Interface chemistry of a nanobody designed against a ribonuclease P protein

The target is the protein component of ribonuclease P from Acidobacteriota, part of the enzyme that trims the 5′ leader from precursor tRNA. The site combines a helical face near its C-terminus with neighbouring loops. All structures and binding effects described here are computed, and none has been measured.

Target sequence: MRPDPRLRKRSEFQLVYNRGMRVPGRFVVLFGLAHTGGACRLGITVSRKVGTAVVRNRARRRIRELFRRQPATSLFAGDVVVNARRACAGVRWSELEQDFTQCLARLVTKAARDASQSGC

Starting nanobody: QVQLQESGGGLVQPGGSLRLSCAASGRTFNIPLMSWFRQAPGKEREFVAVAFKILGLTFYADSVQGRFTVSRDDAKNTVYLQMNSLKPEDTAVYYCAIRVLYSPYYSETYWGQGTQVTVSA

Computed backbone of the complex, before any changes:
Amino acid sequence: MRPDPRLRKRSEFQLVYNRGMRVPGRFVVLFGLAHTGGACRLGITVSRKVGTAVVRNRARRRIRELFRRQPATSLFAGDVVVNARRACAGVRWSELEQDFTQCLARLVTKAARDASQSGC
Amino acid sequence: QVQLQESGGGLVQPGGSLRLSCAASGRTFNIPLMSWFRQAPGKEREFVAVAFKILGLTFYADSVQGRFTVSRDDAKNTVYLQMNSLKPEDTAVYYCAIRVLYSPYYSETYWGQGTQVTVSA
């Protein structure tokens, strides 16, 4: 059984927020910080504006399930933070899945574009 | 273990068209993305296009948007790049890259050997 590759420390989340690429969706915002040689790690943040603790925990569980179904380690080499927006609380699964998937694809594509380097 | 074979390159006049193919062989059961890159002489390799399995999403570099179309045939584990309205600046070696998922936590990216595309008058 593999260790759970999740971000745990506040400083790790802050690094991704400060230095990562931001990809906003309708129900989530993805931040990605590319790195070499490391496993992809997942962080989830849910704003207190999303709702009660029960509502926020449900949002967190749904996002974790989305990540499991679309293994981010296969799509993005780096740390990914998923922030649940207020509208995430009431969204249908299919709409959340579509939004998340499009954001993840955009994140991967943006990372590929940024890896291009003009010579000096 | 996966091997990639690109084909379809060649010499074409400006304004012409080519279709590249890249077939994956070996033990490939889940390929979440297939992509194309290119490298012109003396330049760094650059992103061209990507085709995702999920939702059929595709994305392109700005320089090829509207002229190139990426597609995939998952039954054949093959990605295609249809290149229309070719320009001399499209001259490069074109590489396919695919990511194969082996477990929820492990994937590998494989690169093809490249196929030459030359656009000249």
């Amino acid at each position: 059984m593999r260790p759970d590759p999740r971000l745990r420390k506040r400083s790790e989340f802050q690094l991704v927020y400060n230095r990562g690429m931001r990809v906003p969706g309708r129900f989530v915002v993805l931040f990605g910080l590319a790195h070499t040689g490391g496993a992809c790690r997942l962080g989830i943040t849910v704003s207190r504006k999303v709702g009660t603790a029960v509502v926020r925990n449900r949002a967190r569980r749904r996002i974790r399930e989305l990540f499991r179904r679309q293994p981010a380690t296969s799509l993005f080499a780096g740390d990914v933070v998923v922030n649940a927006r207020r509208a995430c609380a009431g969204v249908r699964w299919s709409e959340l899945e579509q939004d998340f998937t499009q954001c993840l694809a955009r994140l991967v594509t943006k990372a590929a574009r940024d890896a291009s380097q003009s010579g000096c | 273990q996966v091997q990639l074979q690109e084909s379809g390159g060649g010499l074409v006049q400006p304004g012409g068209s080519l279709r590249l193919s890249c077939a994956a062989s070996g033990r490939t059961f889940n390929i979440p993305l297939m992509s194309w890159f290119r490298q012109a002489p003396g330049k760094e390799r650059e992103f061209v296009a990507v085709a995702f399995k999920i939702l059929g999403l595709t994305f392109y570099a700005d320089s090829v948007q509207g002229r190139f179309t990426v597609s995939r045939d998952d039954a054949k584990n093959t990605v295609y790049l249809q290149m229309n309205s070719l320009k001399p600046e499209d001259t490069a070696v074109y590489y396919c890259a695919i990511r194969v998922l082996y477990s929820p936590y492990y994937s590998e990216t494989y690169w093809g050997q490249g196929t030459q595309v030359t656009v000249s008058a």

Residues are numbered sequentially along each chain, without an antibody scheme. In the starting design, CDR2 residues Phe52, Ile54, Leu55, Leu57 and Phe59, together with framework Phe47, lie along the target helix between Gln98 and Arg113. CDR1 and CDR3 meet the target loop from Pro71 to Leu75, and Tyr105 of CDR3 reaches the target's N-terminal segment.

The first trial, Ile54→Val in CDR2, raises predicted affinity and becomes the current lead. Isoleucine rests against target Gln70 and Thr101, whereas valine, one carbon smaller, touches only Thr101. Elsewhere, binder Tyr105 gains a hydrogen bond to target Asp4. The smaller side chain may let the nanobody settle differently, but the local contacts alone do not explain the gain.

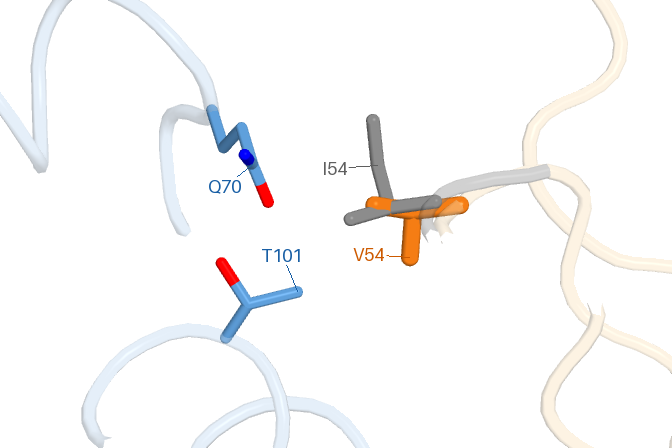
Ile54→Val beside target Gln70 and Thr101, with the old side chain in gray, the new one in orange and target residues in blue. Only one of the repeated predictions is pictured each time, with dashes for its possible hydrogen bonds; the text goes by what most predictions agree on, which may be fewer bonds.

With Phe52→Ile, also in CDR2, the nanobody is predicted to bind much more weakly, and the mutation is dropped. The phenylalanine ring bridges Leu75 on the target loop and Ala105 and Val108 on the target helix. The variant cannot be placed reliably, which suggests that a shorter, branched side chain fails to span this hydrophobic patch.

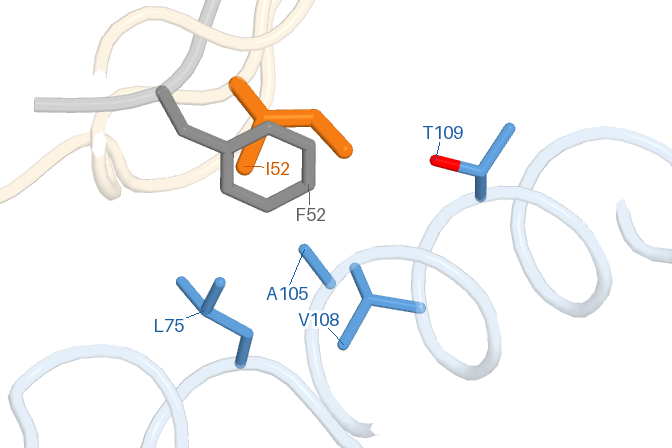
Phe52→Ile among target Leu75, Ala105, Val108 and Thr109.

The CDR3 pair Pro104→Arg/Tyr106→Arg gives higher predicted affinity, and both mutations are carried forward. Pro104 makes a backbone hydrogen bond to target Thr73; Arg104 instead lies against target Arg68 and bonds to its backbone, despite their like charges. Tyr106 only grazes target Thr73, and Arg106 finds no lasting partner. Some contacts disappear, including that of binder Phe52 with target Leu75. This trial cannot apportion the gain between the two mutations.

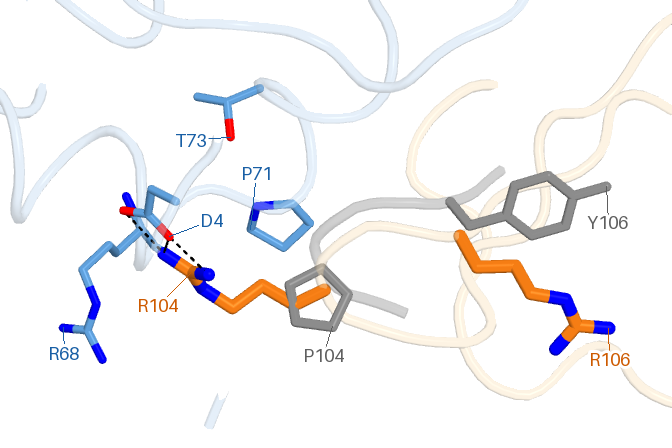
Pro104→Arg/Tyr106→Arg with target Asp4, Arg68, Pro71 and Thr73.

Leu57→Ile/Arg104→Tyr, spanning CDR2 and CDR3, lowers predicted affinity sharply, so the current lead stands. Leu57 touches target Gln102, and isoleucine adds target Thr101 and Ala105. Tyr104 trades target Arg68 for Arg2 and Thr73, while binder Phe47 loses a backbone hydrogen bond to target Ser116. Touching more residues evidently need not mean a better fit, though neither mutation can be blamed individually.

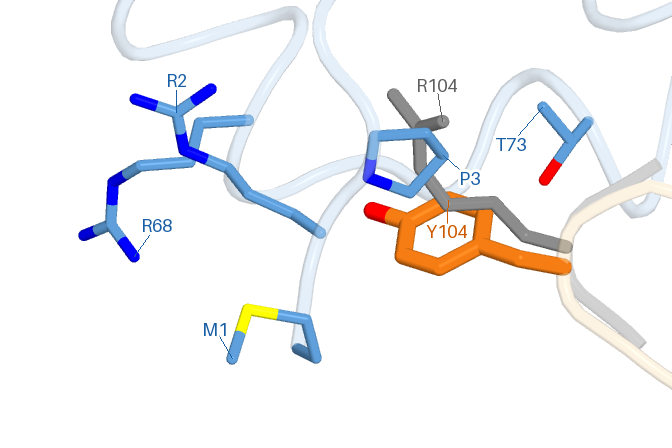
Arg104→Tyr, with the old binder overlaid on the new pose, near target Met1, Arg2, Pro3, Arg68 and Thr73.

Leu101→Ile in CDR3 is predicted to bind more weakly and is not kept. Leucine contacts target Pro71, and isoleucine also reaches Leu75, but the nanobody shifts and its Phe47 loses the bond to target Ser116. Branching closer to the backbone may fit this loop only at a cost elsewhere.

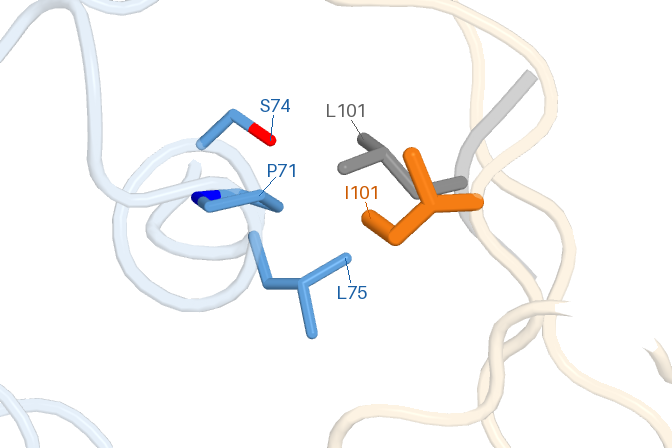
Leu101→Ile against target Pro71, Ser74 and Leu75.

For Phe52→Leu/Arg104→Tyr, predicted affinity is far lower, and the pair is discarded. In the current lead, Phe52 covers target Ala105 and Val108 while Arg104 engages target Arg68; the variant has no dependable binding arrangement. Losing the ring is a plausible cause, given the isoleucine result, but Tyr104 also appears in another strongly weakened design.

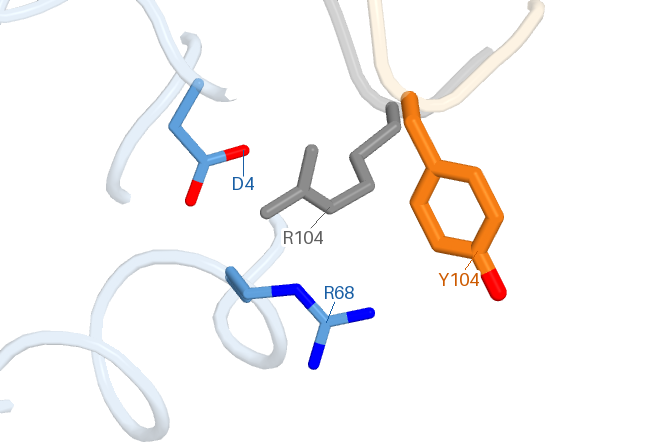
Arg104→Tyr, with the variant overlaid on the earlier design's pose, beside target Asp4 and Arg68.

Leu33→Thr/Tyr105→Arg, in CDR1 and CDR3, is predicted to bind far more weakly and is set aside. Leu33 sits against target Leu75, and Tyr105 bonds to target Asp4 and leans on Pro5. The new contacts are unknown because the modelled complex is too uncertain. Both mutations remove nonpolar surface, and either could be responsible.

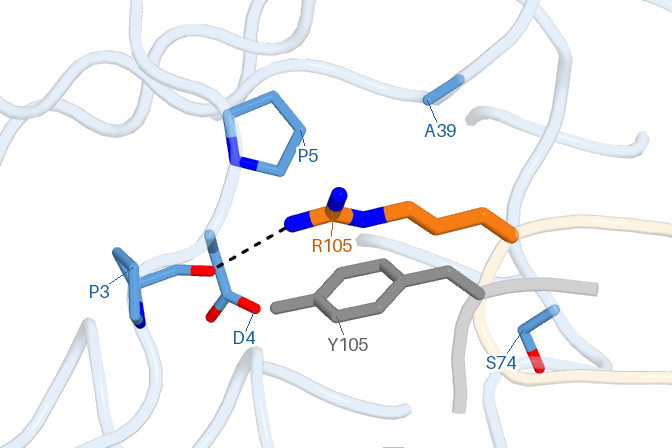
Tyr105→Arg with target Pro3, Asp4, Pro5, Ala39 and Ser74.

Pro32→Gly in CDR1 is predicted to bind more tightly and joins the current lead. Proline presses on target Leu75, which glycine hardly reaches. However, binder Phe52 regains Leu75, framework Phe37 meets target Ala112, and binder Leu101 meets target Ala72, although the bond to target Ser116 is lost. Removing the rigid ring may give other hydrophobic residues room to seat themselves.

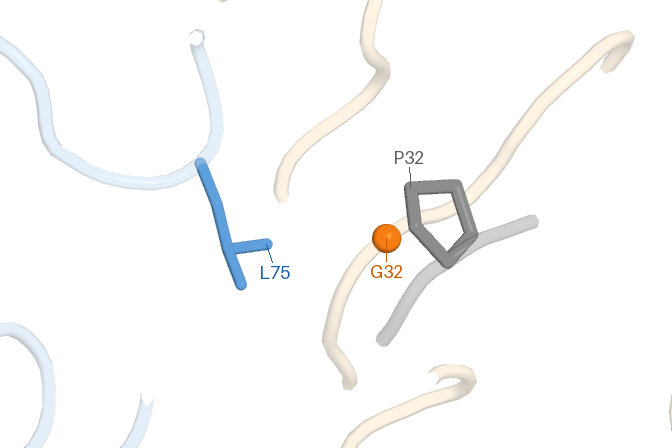
Pro32→Gly next to target Leu75.

The reversion Arg104→Pro leaves predicted affinity essentially unchanged, and arginine stays. Both residues touch target Arg68 and bond through their backbones to target Thr73 and Ser74; proline's extra contacts with Gln70 and Pro71 bring no clear benefit. The arginine side chain thus appears dispensable in this background.

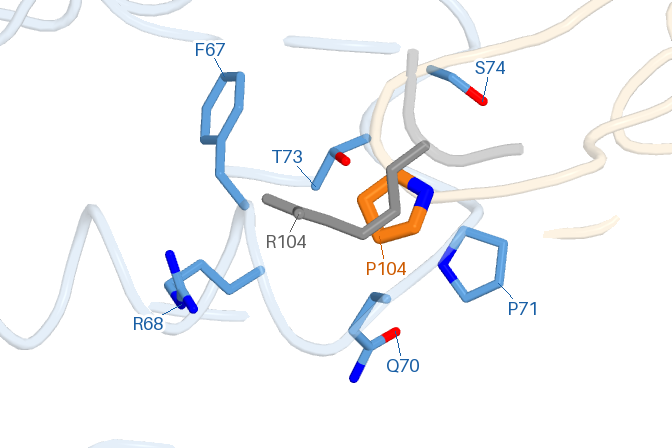
Arg104→Pro beside target Phe67, Arg68, Gln70, Pro71, Thr73 and Ser74.

After Leu101→Arg, predicted affinity is much lower, so leucine is retained. Leucine now lies against target Ala72 and Leu75, whereas arginine moves to Pro71 and Ser74, hydrogen-bonding to the latter. Binder Ser103 and Arg104 lose backbone bonds to the target loop, and Phe47 leaves target Ala112. A new salt bridge from Arg104 to target Asp4 does not compensate. A long, charged side chain probably suits this nonpolar spot poorly.

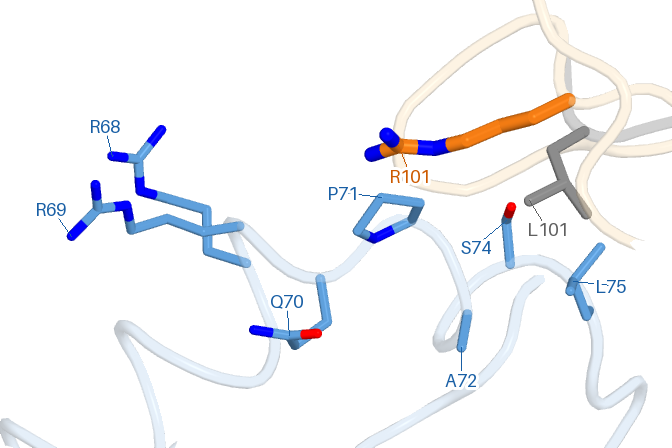
Leu101→Arg with target Arg68 through Ala72, Ser74 and Leu75.

Phe52→Tyr greatly lowers predicted affinity and is rejected. Phenylalanine nestles among target Leu75, Ala105 and Val108, while the tyrosine variant yields no trustworthy placement. The only addition is a hydroxyl, which presumably finds neither room nor a hydrogen-bond partner there.

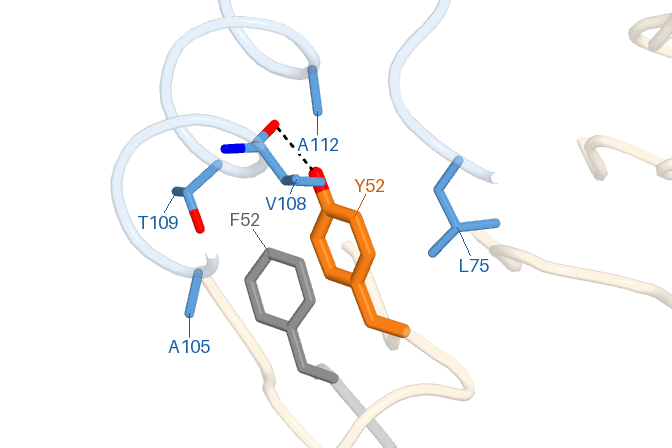
Phe52→Tyr among target Leu75, Ala105, Val108, Thr109 and Ala112.

With Ser103→Glu in CDR3, the design is predicted to bind more weakly, and serine remains. Serine's backbone bonds to target Ser74, but glutamate holds no stable contact, and neighbouring Arg104 loses its backbone bonds to target Thr73 and Ser74. The mutation seems to disturb the pairing of the two loops.

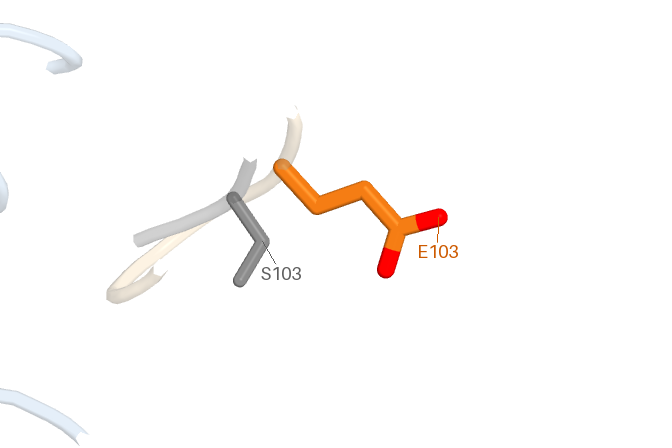
Ser103→Glu, with no target residue near enough to be drawn.

Arg104→Ser makes little difference to predicted affinity and is not adopted. Serine keeps the contact with target Arg68 and the backbone bond to Thr73, lacks the one to Ser74, and bonds to the backbone of target Phe67. Neither length nor charge seems necessary here.

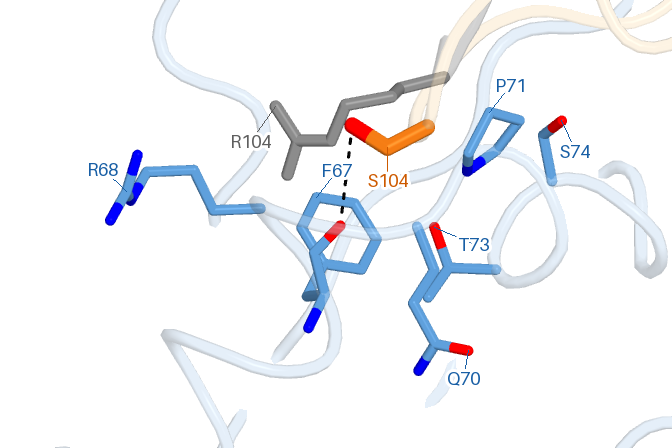
Arg104→Ser beside target Phe67, Arg68, Gln70, Pro71, Thr73 and Ser74.

Arg104→His is predicted to bind about as tightly as the current lead, which is retained. Histidine rests on target Phe67 in place of Arg68 and keeps the backbone bond to Thr73. Arginine, proline and serine share that bond, although it is no guarantee, since Tyr104 makes it too in a much weakened double mutant.

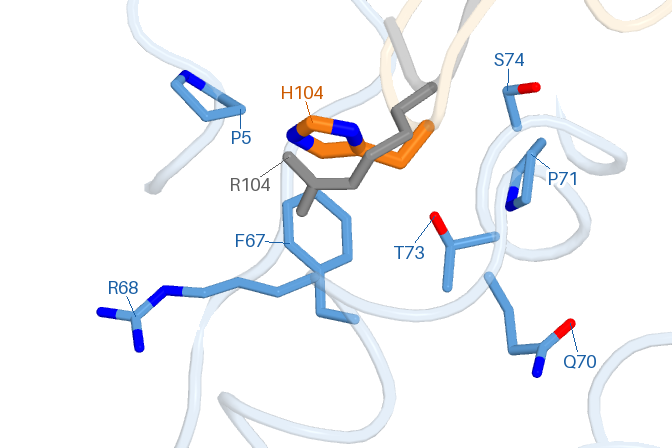
Arg104→His with target residues including Phe67, Arg68, Thr73 and Ser74.

Ser103→Gly lowers predicted affinity and is not carried forward. The backbone bond to target Ser74 survives, while binder Phe37 loses target Ala112 and Phe47 recovers its bond to target Ser116. These contacts do not clearly explain the loss; glycine may make CDR3 too flexible.

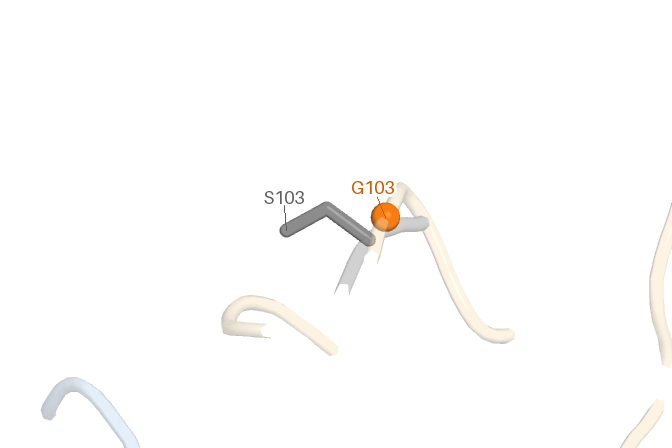
Ser103→Gly, with no target residue close enough to show.

The best design overall carries Pro32→Gly/Ile54→Val/Pro104→Arg/Tyr106→Arg. It is predicted to bind far more tightly than the starting nanobody, with moderate confidence in the modelled interface.

Final nanobody: QVQLQESGGGLVQPGGSLRLSCAASGRTFNIGLMSWFRQAPGKEREFVAVAFKVLGLTFYADSVQGRFTVSRDDAKNTVYLQMNSLKPEDTAVYYCAIRVLYSRYRSETYWGQGTQVTVSA

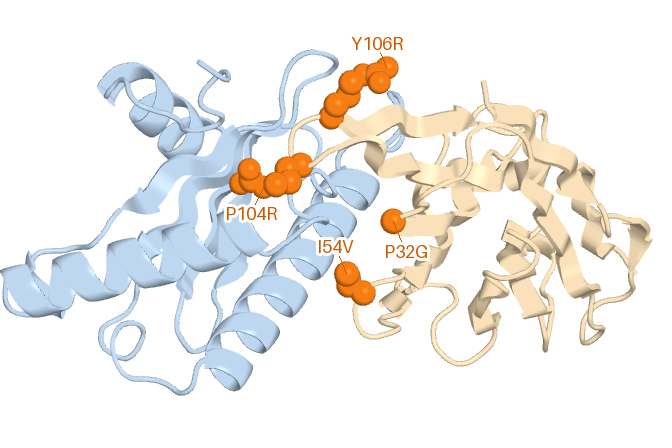
The final complex, with the target in pale blue, the binder in pale orange and side chains that differ from the start as orange spheres.

The predictions favor a binder that covers the target helix with hydrophobic side chains and pairs with target Thr73 and Ser74 through CDR3 backbone hydrogen bonds. The clearest preference is for phenylalanine at binder position 52, bridging target Leu75, Ala105 and Val108. Binder Phe37, Phe47 and Phe59 extend the helix contact, and Arg99 holds the loop, though none of these is varied. Leucine is favored at binder position 101, serine at 103, valine at 54 and glycine at 32, while the leucines at 33 and 57 and Tyr105 are supported only by paired mutations. Position 104 accepts arginine, proline, serine or histidine. The predictions argue against isoleucine or tyrosine at 52, isoleucine or arginine at 101, and glutamate or glycine at 103, and they call for caution with leucine at 52 and tyrosine at 104.